Designing an antibody Fv against a peptidase propeptide domain

A tryptophan on a beta strand is the landmark of this site, flanked by acidic residues and neighboured by a helix. The target is a peptidase propeptide domain-containing protein from Pseudomonadota.

Target sequence: MIDNDTALEIARKRAEENGWPFGEPVWIEYRPGWLGRSGRFEIETSAGMLGSKSLFEIDAATGQILSAAYIPR

Starting Fv: VH: QVQLLESGGKLVKPGGSLRLSCAASGFTFSKYPMIWIRQAPGKGLEWISYIWGLSGAAIYADSLMGRFTISRDNAKNSLYLQMNSLRTEDTAVYYCARVGRYNDGNKMLLVGLEHWGQGTLVTVSS VL: DIVMTQSPLSLPVTPGEPASISCRSSQSLVFRRDLNMLEWYLQKPGQSPQLLIYLASKRASGVPDRFSGSGSGTDFTLKISRVEAEDAGVYYCMQSMQYPFTFGGGTKVEIK

Computed backbone of the complex, before any changes:
Amino acid sequence: MIDNDTALEIARKRAEENGWPFGEPVWIEYRPGWLGRSGRFEIETSAGMLGSKSLFEIDAATGQILSAAYIPR
Amino acid sequence: QVQLLESGGKLVKPGGSLRLSCAASGFTFSKYPMIWIRQAPGKGLEWISYIWGLSGAAIYADSLMGRFTISRDNAKNSLYLQMNSLRTEDTAVYYCARVGRYNDGNKMLLVGLEHWGQGTLVTVSS
Amino acid sequence: DIVMTQSPLSLPVTPGEPASISCRSSQSLVFRRDLNMLEWYLQKPGQSPQLLIYLASKRASGVPDRFSGSGSGTDFTLKISRVEAEDAGVYYCMQSMQYPFTFGGGTKVEIK
């Protein structure tokens, strides 16, 4: 299982590739798995733009990005 | 015990360059984003730049316009600020600071400037 | 940039009396519906700033309970229930909601 810091770096790299802002404030929450499914990290940052945010879900076992979105204001 | 110690501040002429260092101890340096803040004599506080712990990715105040570069060496527990094309307006005490890392159960938030160094004085004068 | 406005600029206080400092932001500092991205710092004479309050209301480690923070959105208050001589210095609020992080102009607390 990857740690918070590894998950944050995966998300930051994806934000960089997509041209999305990534920076403080940064929230990360581990959500445990269900019925043998691996858990995931949920990451939210609102850096860069007023009211905008970048959102990520990352598989806790593999580091695979399960979802990534930028939500403008 | 968390300790941050800045060094390298001195008198330089306008147009010159200077590199500041911040030595960190008492914590796992790579886990913490780091920040430079400055304070002109008799003035308030100004945020300069932010650097991520693991990757070293950086964010800068627009007012610096590429004149300053933040970097870190996690193997040496050290943070740096390279300052170029210095102006008299850059005269200030420069502080390094560690961002707070707060855990609550399955959640973590990076927030605030939890620990500050003692500062190093940079004077830019002809 | 988010503008942070502090009042008063100067606050002379008799030891043992309460003190109250106001900070307003030009934009909401709310993150994830209920986290207020505001900090309070104290810079004692000749010293570097030290963190007092984060998330508008939470005391940093080692900060005495006579310090309390309150407020939400755009209006925030730092209170000192009974001022002591060691509380003298300049108090700054800072927003950590978006870059660049910005500080209020400061409130100088003097012990009379």

Binder residues carry H: or L: for the heavy or light chain, target residues have no prefix, and numbering is sequential along each chain. All structures, and all verdicts on binding, are computed rather than measured.

Initially, CDR-H3 makes backbone hydrogen bonds with strand residues Val26, Ile28 and Tyr30. CDR-L1 covers Trp27, CDR-H2 meets the helix at Glu9 and Arg12, and both chains touch Glu24 in a loop.

Trial 1 puts glutamate in place of H:Tyr50, arginine in place of H:Ser55, histidine in place of H:Leu109 and methionine in place of L:Tyr99. Frankly, the prediction looks like a large step backward from the start. No reliable pose emerges, but charge repulsion is plausible: the new glutamate would face Glu24, and the arginine Arg12.

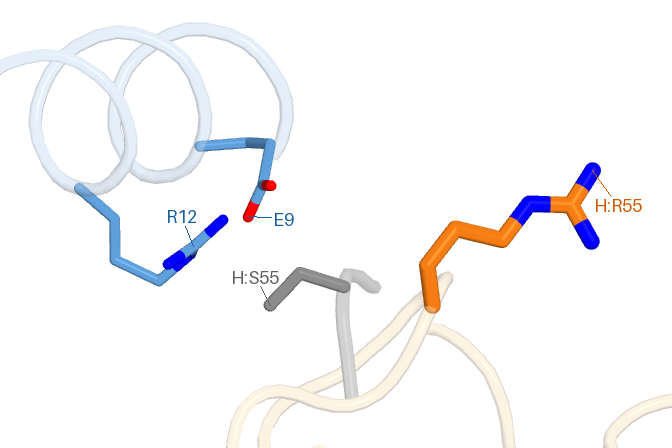
Arginine (orange) in place of H:Ser55 (gray), overlaid on the earlier pose, with target Glu9 and Arg12 (blue). Each close-up shows one of several predicted models, with close polar atoms joined by dashes; only those that persist from model to model count as bonds in the text.

Trial 2 has tyrosine in place of H:Arg101 and leucine in place of L:Met37: predicted binding is far down against the current lead. The salt bridge to helix residue Asp5 becomes a hydrogen bond, while leucine still rests on Pro25. Lost charge pairing may matter, though neither mutation is isolated.

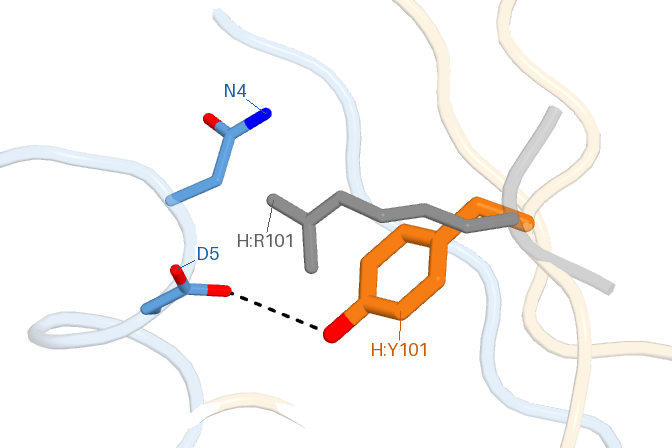
Tyrosine in place of H:Arg101, with Asn4 and Asp5.

In trial 3, tyrosine in place of H:Arg101 with leucine in place of L:Tyr99 leaves the modelled hold much looser. The Asp5 salt bridge goes again. Leucine also gives up tyrosine's packing against Gly23, Glu24 and Ala47, and its hydrogen bond to the Glu24 backbone.

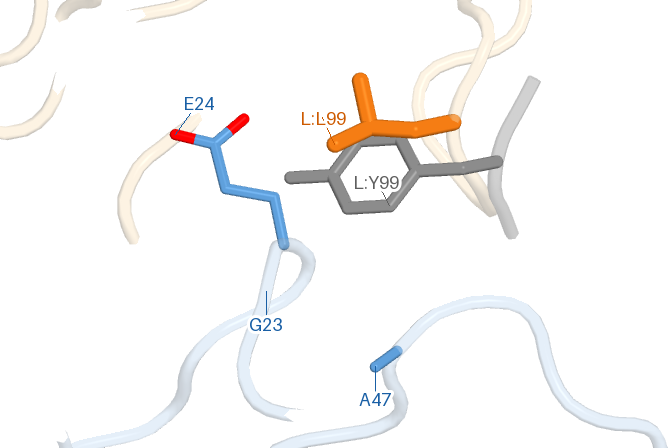
Leucine in place of L:Tyr99, with Gly23, Glu24 and Ala47.

Trial 4 computes valine in place of L:Phe31 and asparagine in place of L:Phe101; the outcome is strongly negative for binding. The first ring covered Pro25, Trp27, Glu44 and Ser46, the second Glu24. Smaller side chains probably cannot fill that space, although the new pose is uncertain.

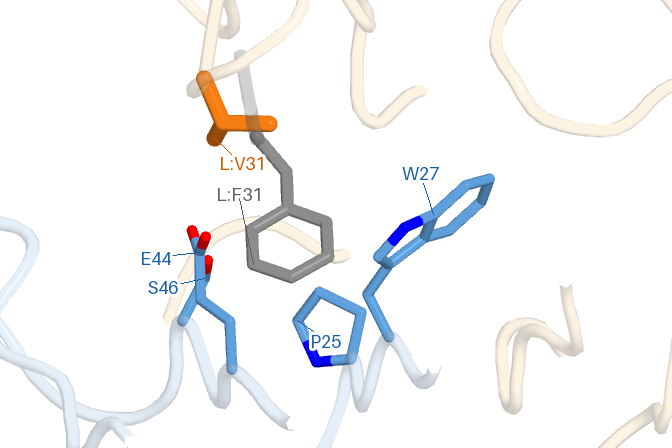
Valine in place of L:Phe31, with Pro25, Trp27, Glu44 and Ser46.

If lysine goes in place of H:Arg101 and arginine in place of H:Lys107, as in trial 5, binding is expected to be better. Lysine keeps the Asp5 salt bridge, and arginine keeps the packing against Trp27 and Glu29. Val26 gains packing from H:Leu110 and L:Phe31 but loses it from H:Trp52. With charges preserved, a subtly better fit may be responsible. Both mutations enter the current lead.

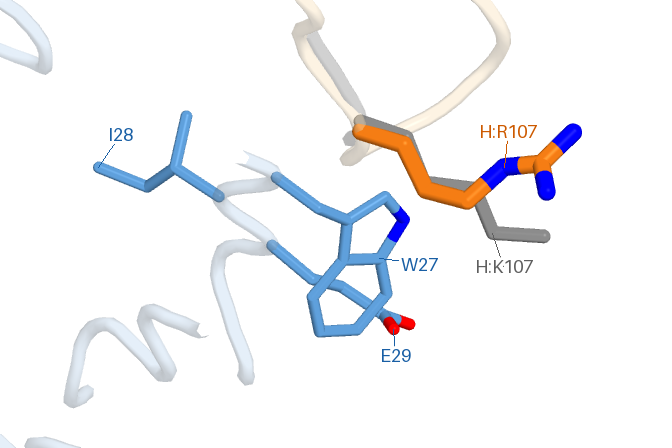
Arginine in place of H:Lys107, with Trp27, Ile28 and Glu29.

With threonine in place of H:Asn106, glycine in place of L:Ser28, proline in place of L:Leu35 and glutamate in place of L:Tyr99, trial 6 is a far weaker predicted binder. It cannot be placed with confidence. Proline may distort the loop covering Trp27, and glutamate would bring negative charge toward Glu24.

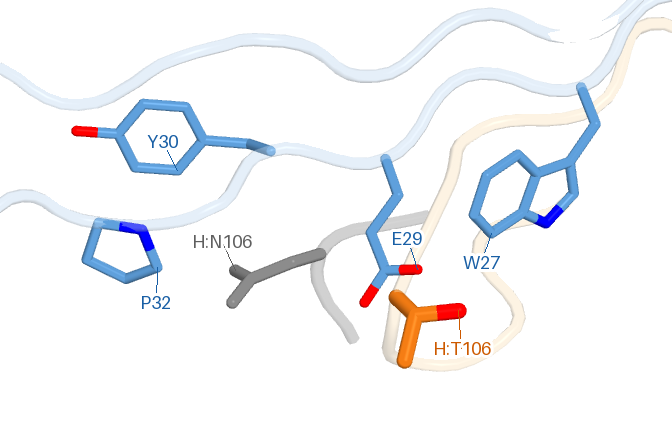
Threonine in place of H:Asn106, overlaid on the earlier pose, with Trp27, Glu29, Tyr30 and Pro32.

Trial 7 puts valine in place of H:Ala57 and leucine in place of L:Tyr99. The modelled mutant looks like a step backward. Valine preserves contact with Arg12, whereas leucine again lets go of Gly23 and Glu24, making the missing tyrosine the likelier cause.

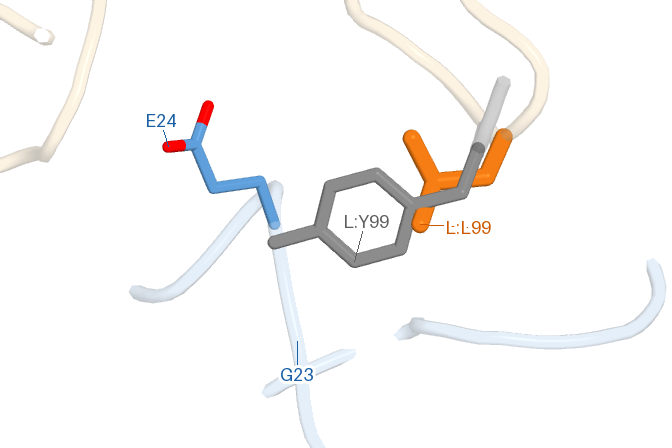
Leucine in place of L:Tyr99, with Gly23 and Glu24.

Trial 8 has proline in place of L:Phe31 and leucine in place of L:Tyr99: computed binding is sharply down. There is no dependable pose to inspect, but the rings removed had together covered Gly23 through Trp27, a stretch their replacements probably cannot span.

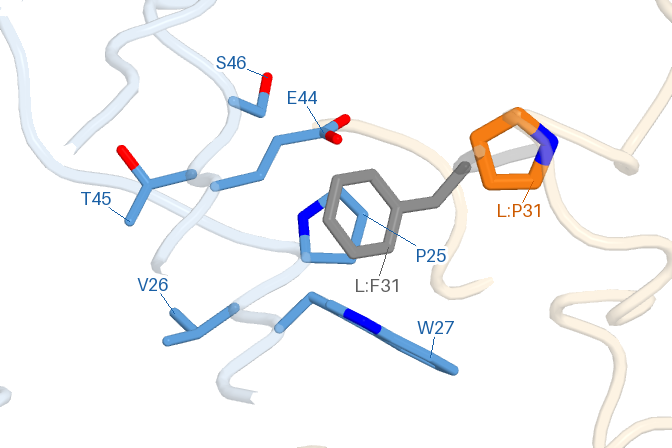
Proline in place of L:Phe31, with Pro25 to Trp27 and Glu44 to Ser46.

In trial 9, glycine in place of H:Ala57 with leucine in place of H:Met108 leaves the predicted hold looser. Leucine retains methionine's packing against Asn4 and Ile28 and its backbone bond to Ile28. Glycine hardly reaches Arg12, suggesting that alanine's methyl group is useful.

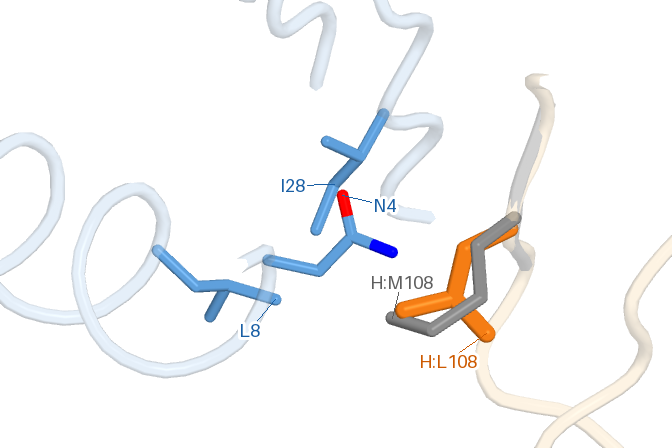
Leucine in place of H:Met108, with Asn4, Leu8 and Ile28.

Trial 10 computes serine in place of H:Leu54 and tryptophan in place of L:Phe31; the outcome is negative for binding. Serine trades packing against Asp5 and Glu9 for a hydrogen bond to Glu9. Tryptophan keeps phenylalanine's partners and adds Thr45, while elsewhere H:Lys31 loses a salt bridge to Asp3. Weaker coverage around the helix may be the cost.

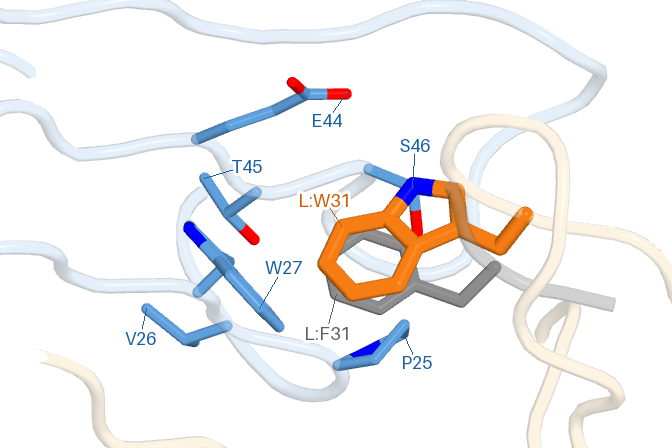
Tryptophan in place of L:Phe31, with Pro25 to Trp27 and Glu44 to Ser46.

Trial 11 puts tyrosine in place of H:Trp52, lysine in place of H:Arg107, phenylalanine in place of H:Leu110 and serine in place of L:Arg33. If these are made, binding is expected to be poorer. Tyrosine bonds to the Glu24 backbone but loses tryptophan's packing against Arg12, Phe22 and Gly23. Phenylalanine only grazes Glu24 and Val26, where leucine sat closely. Either loss could contribute.

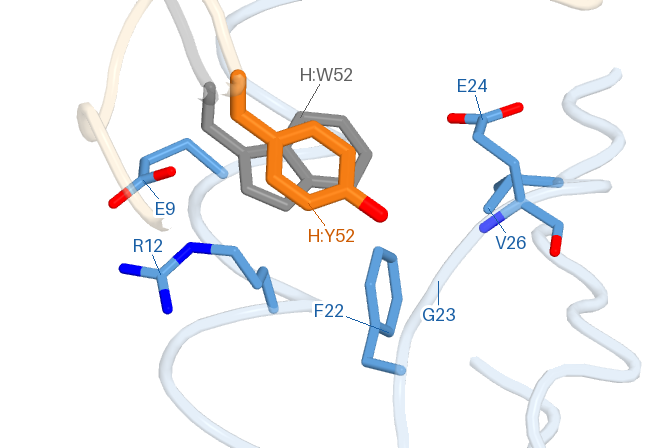
Tyrosine in place of H:Trp52, with Glu9, Arg12, Phe22 to Glu24, and Val26.

With lysine in place of H:Tyr50, leucine in place of H:Ser55, glutamate in place of L:Arg32 and arginine in place of L:Tyr99, trial 12 is a much weaker modelled binder. Its pose is unresolved. Presumably glutamate repels Glu44, formerly arginine's salt-bridge partner, and leucine cannot reproduce serine's side-chain hydrogen bonds to Glu9 and Arg12.

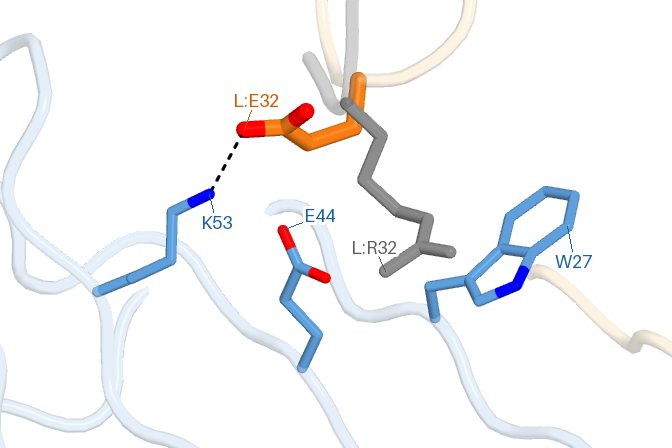
Glutamate in place of L:Arg32, with Trp27, Glu44 and Lys53.

Trial 13 puts tyrosine in place of H:Leu109 and leucine in place of L:Met37. Honestly, the prediction looks like a long step backward. Tyrosine gains packing against Trp27 and leucine keeps Pro25, but H:Tyr50 loses its hydrogen bond to Glu24 and H:Leu54 its contact with Asp5. The leucine, shared with trial 2, is suspect, though its contacts do not explain the drop.

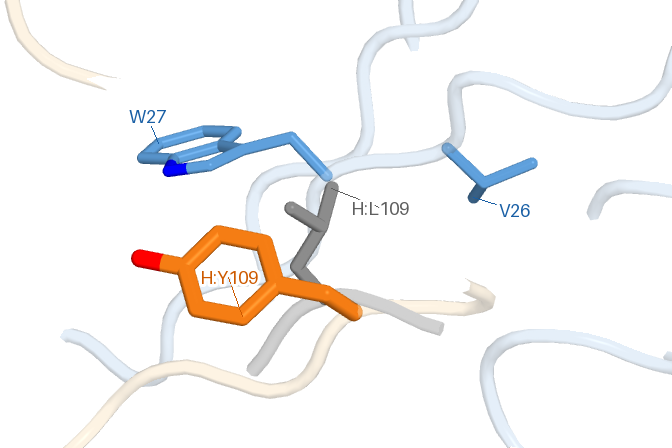
Tyrosine in place of H:Leu109, with Val26 and Trp27.

Trial 14 has tyrosine in place of H:Leu54, threonine in place of H:Ser55, isoleucine in place of H:Asn106 and serine in place of H:Leu109: predicted binding is far down. Isoleucine preserves the backbone bond to Tyr30. However, tyrosine shifts from Asp5 toward Lys13 and threonine loses the hydrogen bonds to Glu9 and Arg12, suggesting a poorer fit along the helix.

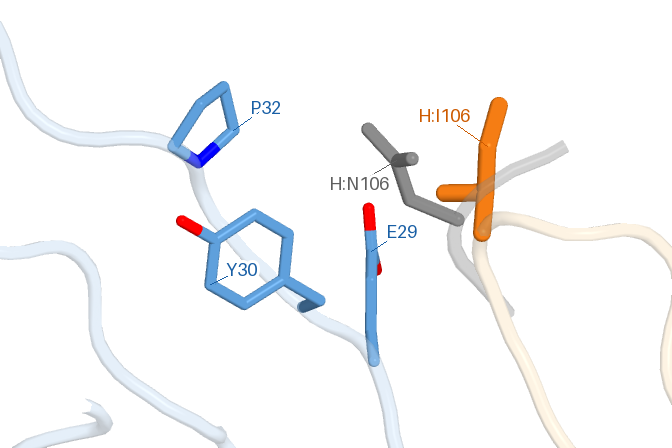
Isoleucine in place of H:Asn106, with Glu29, Tyr30 and Pro32.

In trial 15, arginine in place of H:Tyr50 with glycine in place of L:Ser96 leaves the computed hold tighter. A salt bridge to Glu24 replaces tyrosine's hydrogen bond and packing, while glycine, like serine, only brushes Glu24 and Pro25. Pairing the acid is the likelier explanation, and both mutations join the current lead.

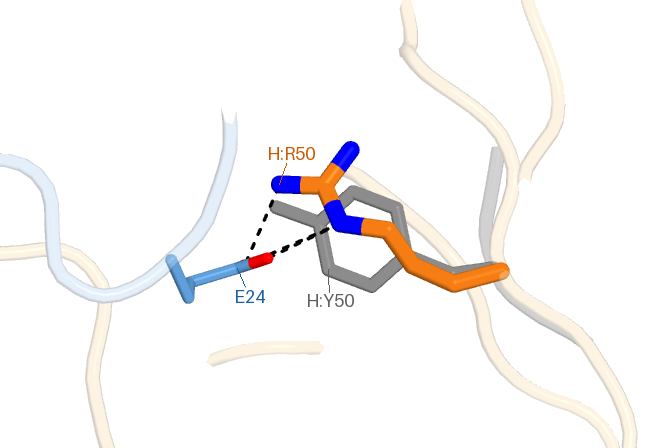
Arginine in place of H:Tyr50, with Glu24.

Trial 16 computes tyrosine in place of H:Arg50, arginine in place of H:Val99, aspartate in place of H:Tyr102 and isoleucine in place of H:Leu109; the outcome is positive for binding. H:Arg99 takes over the salt bridge to Glu24, which valine scarcely reached, and H:Tyr50 regains its hydrogen bond and packing. This combination plausibly helps, since aspartate makes no lasting contact and isoleucine loses packing against Trp27. This variant becomes the current lead.

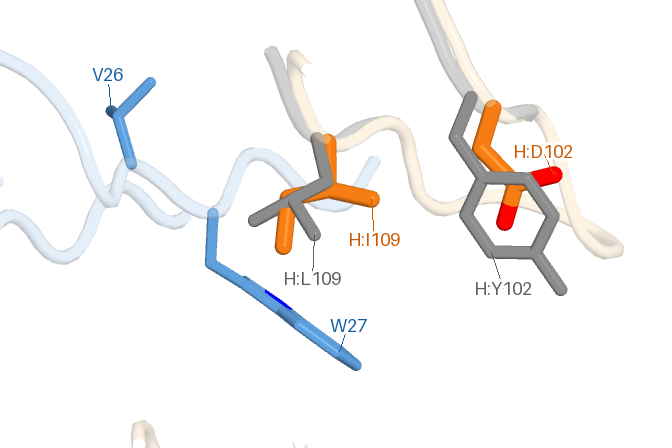
Isoleucine in place of H:Leu109 and aspartate in place of H:Tyr102, with Val26 and Trp27.

If phenylalanine goes in place of H:Tyr50 and aspartate in place of H:Leu110, as in trial 17, binding is expected to be far poorer. Phenylalanine still touches Glu24 but lacks the hydroxyl to bond with it. Aspartate replaces leucine's packing against Glu24 and Val26 with a negative charge that probably repels Glu24.

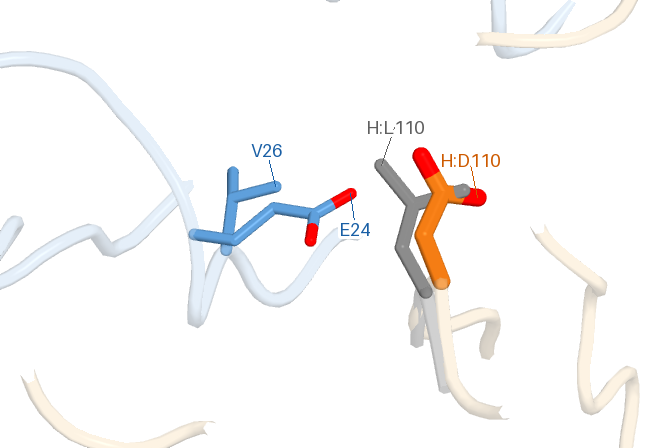
Aspartate in place of H:Leu110, with Glu24 and Val26.

The best design overall comes from trial 16 and is predicted to bind far better than the start. Its new residues are H:Arg99, H:Lys101, H:Asp102, H:Arg107, H:Ile109 and L:Gly96.

Final Fv: VH: QVQLLESGGKLVKPGGSLRLSCAASGFTFSKYPMIWIRQAPGKGLEWISYIWGLSGAAIYADSLMGRFTISRDNAKNSLYLQMNSLRTEDTAVYYCARRGKDNDGNRMILVGLEHWGQGTLVTVSS VL: DIVMTQSPLSLPVTPGEPASISCRSSQSLVFRRDLNMLEWYLQKPGQSPQLLIYLASKRASGVPDRFSGSGSGTDFTLKISRVEAEDAGVYYCMQGMQYPFTFGGGTKVEIK

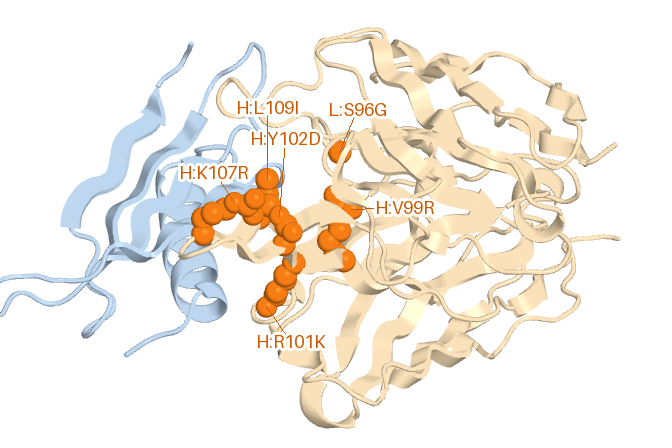
The final complex, target pale blue and binder pale orange, with side chains changed from the start as orange spheres.

The predictions favor positive charges facing this target's acids: H:Arg99 at Glu24, H:Lys101 at Asp5 and L:Arg32 at Glu44. They also favor tyrosines at H:50 and L:99 to hydrogen-bond with Glu24, broad aromatic packing from H:Trp52 and L:Phe31, and leucine at H:110. Along the strand, H:Asn106 and H:Met108 supply backbone pairing while H:Arg107 lies against Trp27 and Glu29. Along the helix, small polar H:Ser55 fits between nonpolar H:Leu54 and H:Ala57.

They disfavor acids near Glu24 or Glu44, an uncharged H:101, smaller replacements for the interface rings, and possibly leucine at L:37. Because every trial combines mutations, each single-position preference remains an inference.